# Substitutions at the interface of a nanobody and a DUF4440 domain-containing protein

A tyrosine projects from a helix of the target, a DUF4440 domain-containing protein from Actinomycetes, beside strands that mix hydrophobic and polar side chains. The binder facing this site is a nanobody (VHH). All structures and binding effects described here are computed, not measured.

Target sequence: MADEAGAHPESQGRDHESDHARLTAAAADWAAAIVSDDSERIARFMADDWVMVSATGVSSREQFLSYVRSGDLTHSAMDLVGPPRIRVYGDTAVFTGRVTNTAHYRGSRFDADEWTTDVFMRRDGRWLCVLSHITAAAPD

Starting nanobody: EVQLVESGGGLVQPGRSLTLSCAASGFSVGEDAVGWYRQAPGKQRELVAAIFLPYIKYADSVKGRFTISRDNAKNSIYLQMNSLRPEDTALYYCAARPYTESEPYWGQGTQVTVSS

Predicted structure:
Amino acid sequence: MADEAGAHPESQGRDHESDHARLTAAAADWAAAIVSDDSERIARFMADDWVMVSATGVSSREQFLSYVRSGDLTHSAMDLVGPPRIRVYGDTAVFTGRVTNTAHYRGSRFDADEWTTDVFMRRDGRWLCVLSHITAAAPD
Amino acid sequence: EVQLVESGGGLVQPGRSLTLSCAASGFSVGEDAVGWYRQAPGKQRELVAAIFLPYIKYADSVKGRFTISRDNAKNSIYLQMNSLRPEDTALYYCAARPYTESEPYWGQGTQVTVSS
């Protein structure tokens, strides 16, 4: 007979609600760091082996941070549109949201509207992003 | 050591298509900012299309007609040019800026001439 009461008591409402709040805060703080153009602040949310996957390919942590550090890449806005979808699997979490941003590369403006999935891993009590996957949002 | 060699230019009639290719050596096209620029006689060099990180940019005059792409296996960058117009006539340059460098590298250019 299946044990319906065998759900994980520590993870039921309390741990998942706390993790959802922490992940939401981490995502918001990371977006704010990106808009600050402070490469050291941005880096604190990214695991050492973080990559970004998009239609243009795979970009590394050092590629992203190098363009920020040099001043070639800046962001003036980054906003979550609507509520994110968050799924927590122990020390791994998947955070999916629609994100708009405004970036500049050497003076040229770029506006993006994207569905972004960030995979986070819990390390030393903190959620660090290990992978960002980006798909352009279809026009509304 | 870094080399960019463009090919695929030529004389074409308005409304036709061309594909430009840029073979790269000495760096990986998938890791760096890459792009196509053009210079018409008597004009300044202008950006046509670029890829960097997740971004792709096109000059307003070519949006919807030109597509930049890259092939990491062939270490090459492409510019598909559709619906060509006489004002697209120019010397087209491939450019790359490795993220570890402060200055871009340029190819020698390939001529595109669009006339009836």

Numbering is sequential along each chain and follows no antibody scheme. In the starting model, the nanobody's CDR1 and CDR3 loops meet the helix bearing that tyrosine, Tyr67, while CDR2 reaches the target's Thr56 loop and neighbouring strands. Substitutions are always in the binder. Each trial is made from, and compared with, the parent sequence, meaning the best design so far.

Trial 1. I51P/R97K is predicted to weaken binding greatly. In the parent sequence, Ile51 rests against target Thr56 and Arg97 forms a salt bridge with target Asp72. The variant cannot be placed reliably on the target. Proline may distort the start of CDR2, but neither substitution is tested alone.

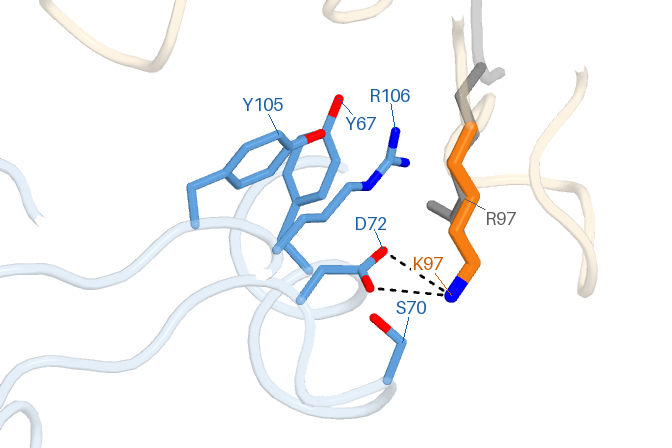
R97K beside target Tyr67, Asp72 and Arg106, with the old side chain gray, the new one orange and target residues blue. These views use one predicted model apiece and draw its polar contacts as dashes; the text goes by what most predictions agree on, which may be fewer bonds.

Trial 2. With F52Y/L53W, computed binding goes down sharply. Binder Phe52 lies against target Leu73 and Tyr105, and binder Leu53 against Phe64 and Tyr67. Enlarging both leaves no dependable model of the complex, perhaps because the two cannot be accommodated together.

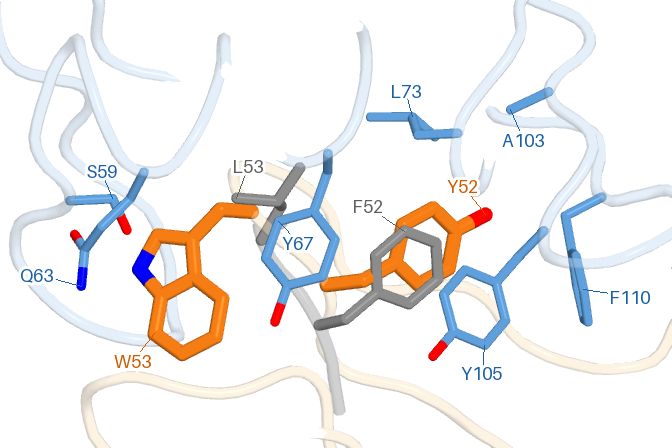
F52Y/L53W among target Gln63, Tyr67, Leu73, Tyr105 and Phe110.

Trial 3. D32S/Y99F improves the modelled interface and is carried forward. Binder Phe99 keeps the tyrosine's packing along target Glu62, Gln63, Ser66 and Tyr67, although backbone hydrogen bonds from binder positions 31, 97 and 99 are lost. Ser32, like the aspartate it replaces, only grazes the target. These contacts do not explain the gain.

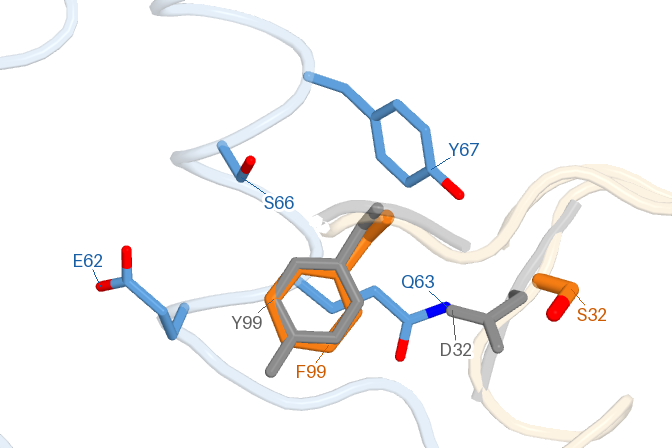
D32S/Y99F with target Glu62, Gln63, Ser66 and Tyr67.

Trial 4. S32T/A33V leaves computed binding about the same, so the parent sequence stands. Binder position 32 stays peripheral. Position 33 trades a backbone hydrogen bond to target Tyr67 for packing against it, and binder Glu31 gains a hydrogen bond to target Ser60. These small changes may offset one another.

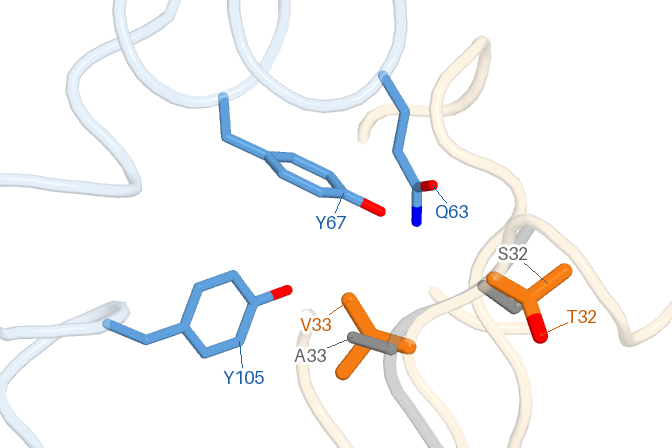
S32T/A33V near target Gln63, Tyr67 and Tyr105.

Trial 5. S32D/P54G is predicted to weaken binding. Binder Pro54 sits against target Met52 and Ile134, whereas glycine hardly reaches that surface. Binder Glu31 and Arg97 recover their backbone hydrogen bonds, evidently without compensating. Lost packing or a looser CDR2 could be responsible, as could the restored Asp32.

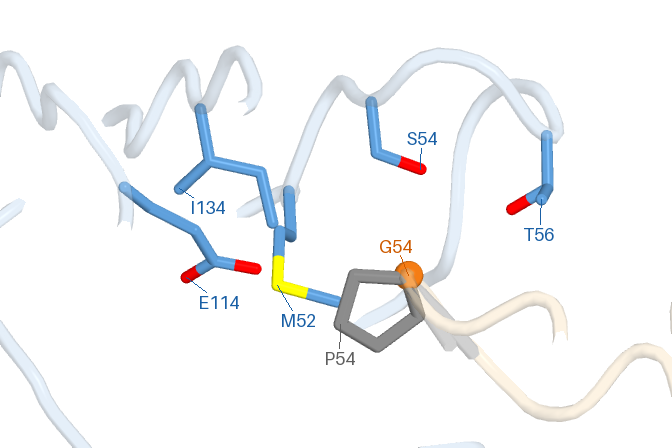
P54G facing target Met52, Ser54, Thr56 and Ile134.

Trial 6. With E31Y/Y55A, the modelled interface deteriorates severely, and no reliable arrangement emerges. Binder Glu31 is marginal in the parent sequence, but Tyr55 hydrogen-bonds to target His75 and Asn101 and lays its ring against Ala103 and Phe110. Alanine can replace neither the hydroxyl nor the ring, making it the likelier cause.

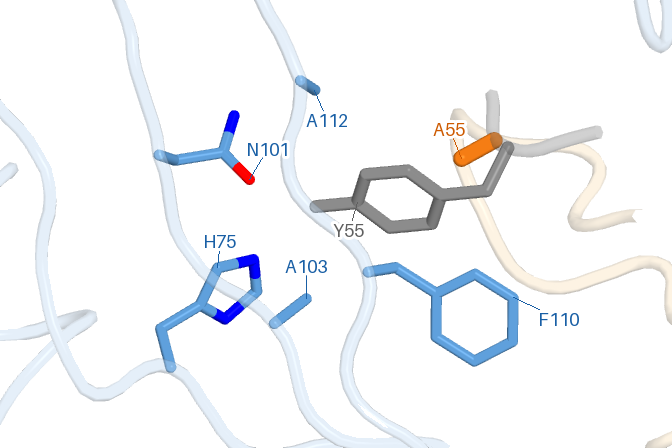
Y55A among target His75, Asn101, Ala103 and Phe110.

Trial 7. L53Q/F99H sends computed binding far down. Binder Leu53 contacts target Met52, Gln63, Phe64 and Tyr67 and makes a backbone hydrogen bond to Thr56; glutamine packs only against Ser59. Binder His99 retains just Tyr67 of the target helix. Both more polar replacements appear to cover their surfaces poorly.

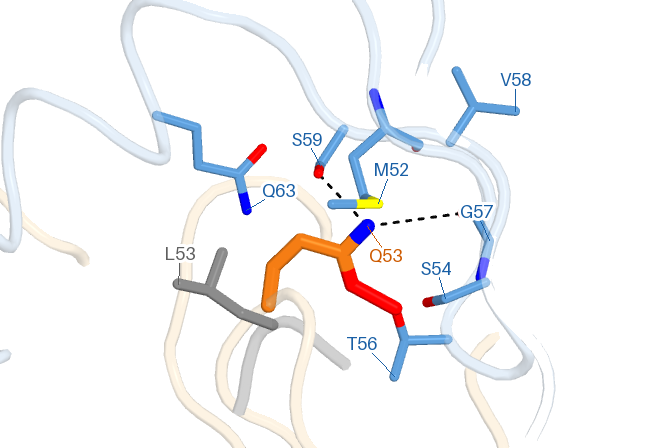
L53Q near target Met52, Thr56, Ser59 and Gln63.

Trial 8. G30I/I51E is predicted to weaken binding substantially. Binder position 30 remains at the edge, and Glu51 still touches target Thr56, but binder Leu53 and framework Arg70 both lose their hydrogen bonds to that threonine. A carboxylate at a formerly hydrophobic position plausibly unsettles this arrangement.

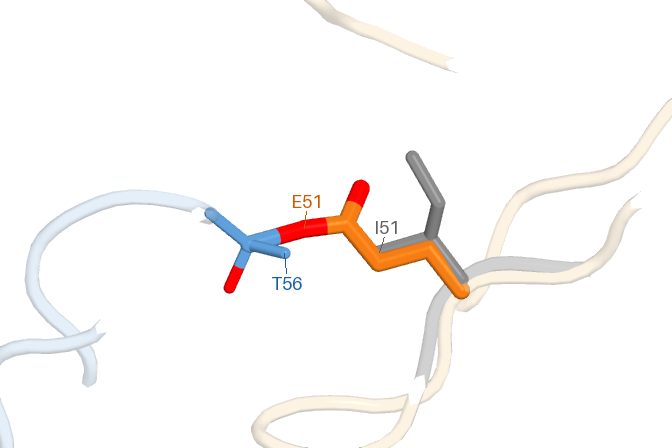
I51E next to target Thr56.

Trial 9. After L53S/F99Y, computed binding goes down. Binder Ser53 hydrogen-bonds to target Thr56 but gives up all of leucine's packing. Binder Tyr99 preserves the helix contacts and adds a backbone hydrogen bond to target Ser66, so the loss more probably arises at position 53.

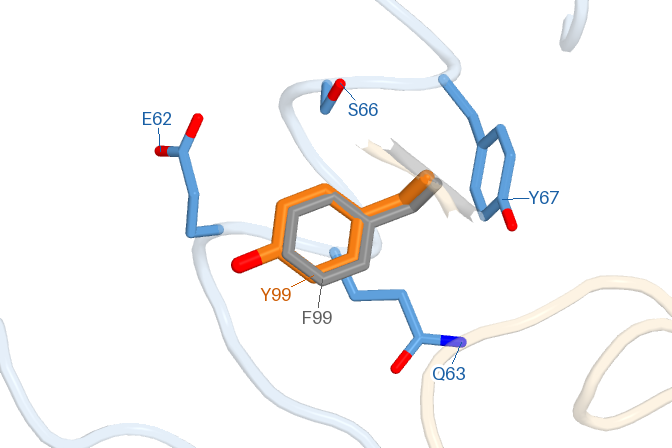
F99Y alongside target Glu62, Gln63, Ser66 and Tyr67.

Trial 10. E31Q/K57V has little effect on predicted binding and is not retained. Binder Val57 loses the lysine's hydrogen bond to the backbone of target Arg109 but still meets Phe110. Binder Gln31 settles against target Gln63, and binder Arg97 gains hydrogen bonds to target Tyr67 and Ser70. The lysine's bond seems either dispensable or compensated.

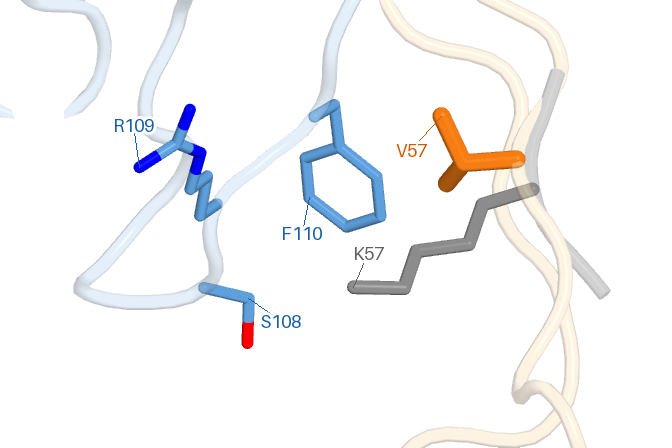
K57V beside target Ser108, Arg109 and Phe110.

Trial 11. With G30K/R97T, computed binding holds roughly steady, and the parent sequence is kept. Binder Lys30 only brushes the target. Thr97 gives up the arginine's salt bridge to target Asp72, its hydrogen bond to Tyr105 and its packing. It also removes a positive charge near target Arg106, which may balance those losses.

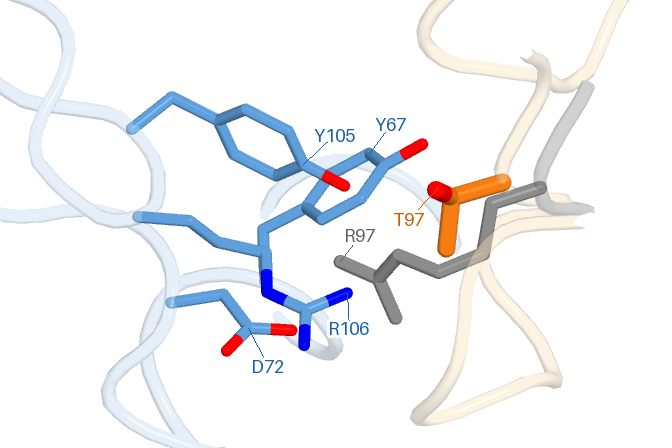
R97T with target Tyr67, Asp72, Tyr105 and Arg106.

Trial 12. L53I/I56L makes the modelled interface deteriorate markedly. Binder Ile53 picks up target Ser59 but loses Met52, Phe64 and the backbone hydrogen bond to Thr56, while binder Leu56 scarcely reaches Thr56. Since both substitutions preserve size and hydrophobic character, side-chain branching appears to matter at one or both positions.

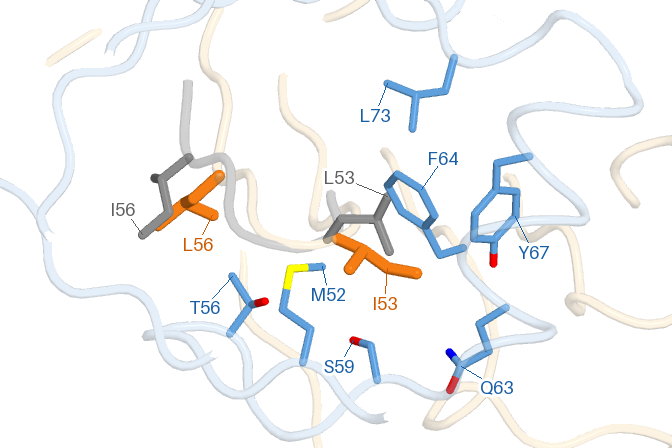
L53I/I56L among target Met52, Thr56, Ser59, Phe64 and Tyr67.

Trial 13. F52I/P54S is predicted to strengthen binding, and the variant becomes the parent sequence. Binder Ile52 keeps target Tyr105 and exchanges Tyr67 and Leu73 for Phe110; binder Ser54 keeps Met52 but not Ile134. Binder Tyr55 adds packing against target Asn101, and binder Arg97 regains its backbone hydrogen bond to Tyr67. CDR2 may sit better on the strands, though the credit cannot be divided.

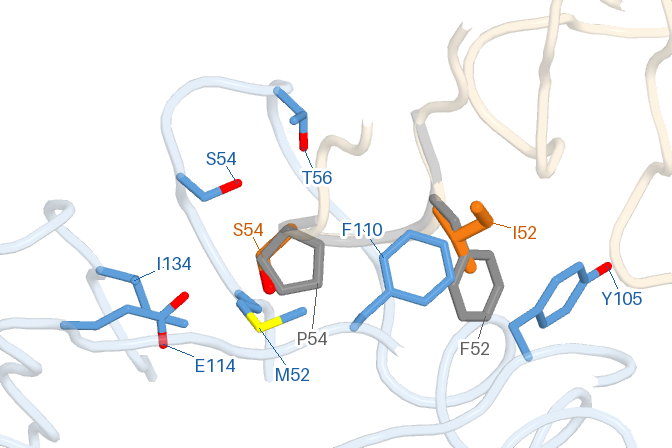
F52I/P54S facing target Met52, Tyr105, Phe110 and Ile134.

Trial 14. With S54P/F99V, computed binding goes down steeply. Binder Pro54 touches target Met52 as serine does. Binder Val99, however, reaches only target Gln63, losing Glu62, Ser66 and Tyr67. Valine is probably too short to span the helix, although reversing part of the previous trial may also contribute.

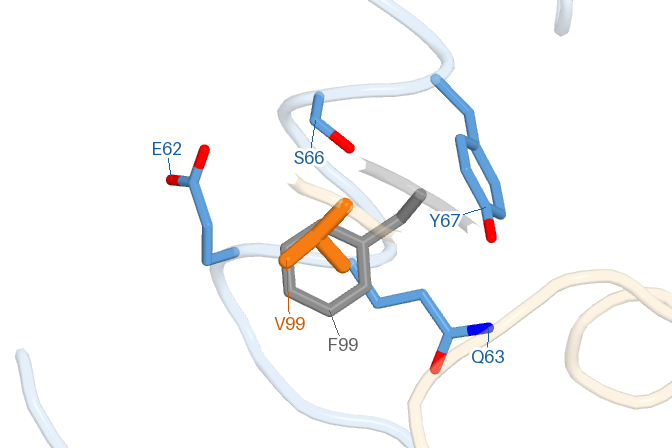
F99V alongside target Glu62, Gln63, Ser66 and Tyr67.

Trial 15. R97K/F99Y makes computed binding go up, and both substitutions are kept. Binder Lys97 retains the salt bridge to target Asp72 and the backbone hydrogen bond to Tyr67. It loses the Tyr105 hydrogen bond and Tyr67 packing, and lies against Arg106 despite their like charges. Binder Tyr99 covers the same helix residues without the backbone bond to Ser66. The contacts offer no clear reason for the gain, but tolerance of lysine here points toward I51P as the problem in trial 1.

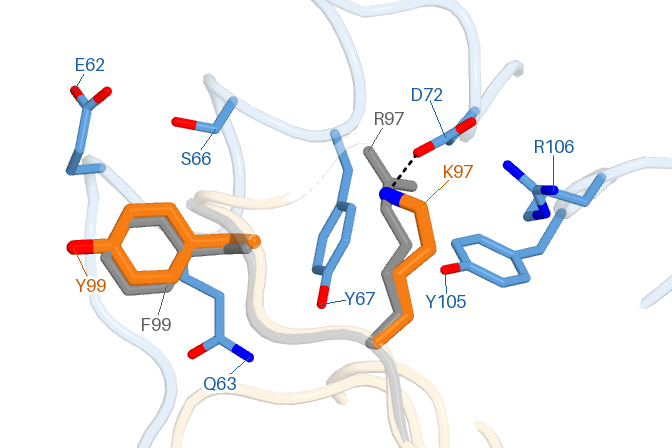
R97K/F99Y with target Ser66, Tyr67, Asp72, Tyr105 and Arg106.

Trial 16. L53H/S54M is predicted to weaken binding drastically, leaving no trustworthy placement of the nanobody. In the parent sequence, Leu53 lies against target Gln63, Phe64 and Tyr67, and binder Ser54 against Met52. A polar ring next to a longer side chain may fit this space poorly.

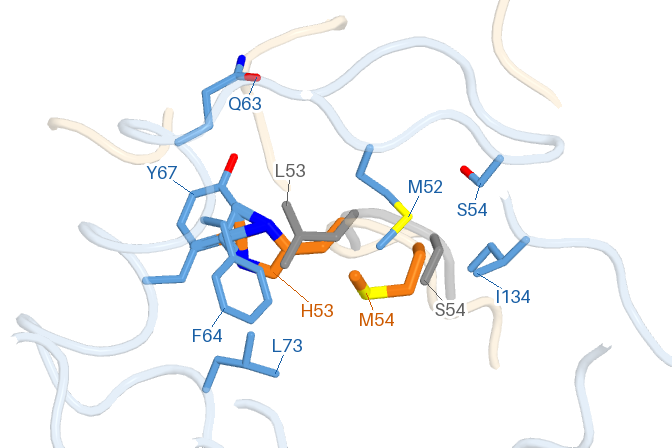
L53H/S54M among target Met52, Gln63, Phe64 and Tyr67.

Trial 17. Under I51L/L53Y, the modelled interface deteriorates. Binder Leu51 still meets target Thr56, and binder Tyr53 keeps the backbone bond to it while contacting Met52, Ser59, Phe64, Tyr67 and Leu73. However, binder Ala33 and Lys97 lose their backbone hydrogen bonds to target Tyr67, and binder Ser54 leaves Met52. The larger ring may gain contacts by displacing its neighbours.

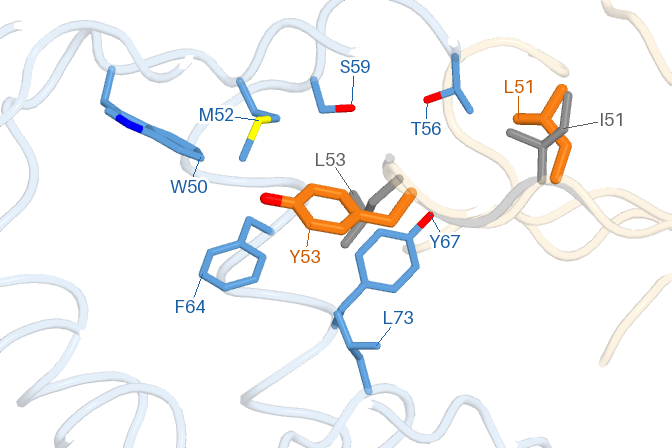
I51L/L53Y near target Met52, Thr56, Phe64, Tyr67 and Leu73.

Trial 18. S54D/Y99R brings computed binding down by a wide margin. Binder Asp54 reaches target Met52 and Ile134 but puts a negative charge near Glu114. Binder Arg99 loses the packing against target Glu62, and binder Lys97 its backbone bond to Tyr67. Charge repulsion and the missing aromatic ring could both contribute.

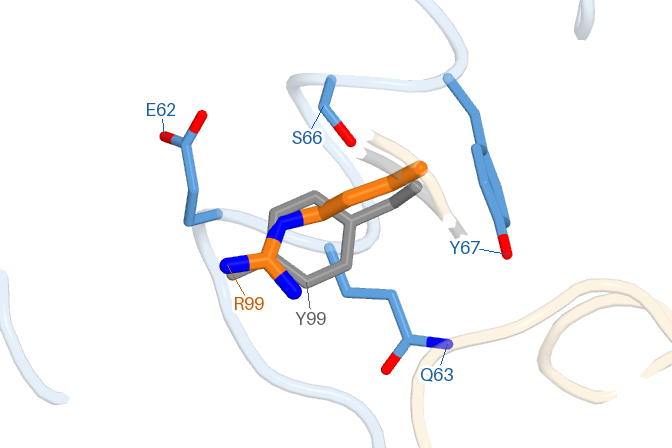
Y99R alongside target Glu62, Gln63, Ser66 and Tyr67.

The best design overall comes from trial 15. It differs from the start by D32S/F52I/P54S/R97K, position 99 having returned to tyrosine. Its predicted binding is far stronger than that of the starting nanobody, and its interface is modelled with confidence.

Final nanobody: EVQLVESGGGLVQPGRSLTLSCAASGFSVGESAVGWYRQAPGKQRELVAAIILSYIKYADSVKGRFTISRDNAKNSIYLQMNSLRPEDTALYYCAAKPYTESEPYWGQGTQVTVSS

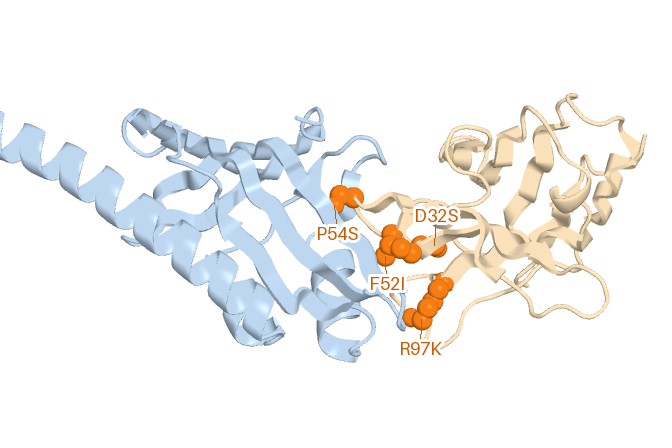
The whole final complex, with the target pale blue, the binder pale orange and side chains that differ from the start as orange spheres.

Against this target, the predictions favor a closely fitted CDR2 and an aromatic residue in CDR3, although paired substitutions make each positional preference an inference. Binder position 53 is best served by leucine, against target Phe64 and Tyr67; every variant replacing it fares worse. Binder Tyr55 supplies a ring for target Phe110 and hydrogen bonds to His75 and Asn101. Binder Ile51, Ile56 and Arg70 hold target Thr56, while binder Ile52 and Ser54 are favored as a pair. At position 99, either tyrosine or phenylalanine spans the target helix. Binder Lys97 pairs with target Asp72, though this position appears more tolerant, as do 31 and 57.

The predictions disfavor variants with proline or glutamate at binder position 51, polar, bulkier or differently branched residues at 53, glycine, methionine or aspartate at 54, alanine at 55, and valine, histidine or arginine at 99. Overall, they favor well-fitting packing over simply adding hydrogen bonds or bulk.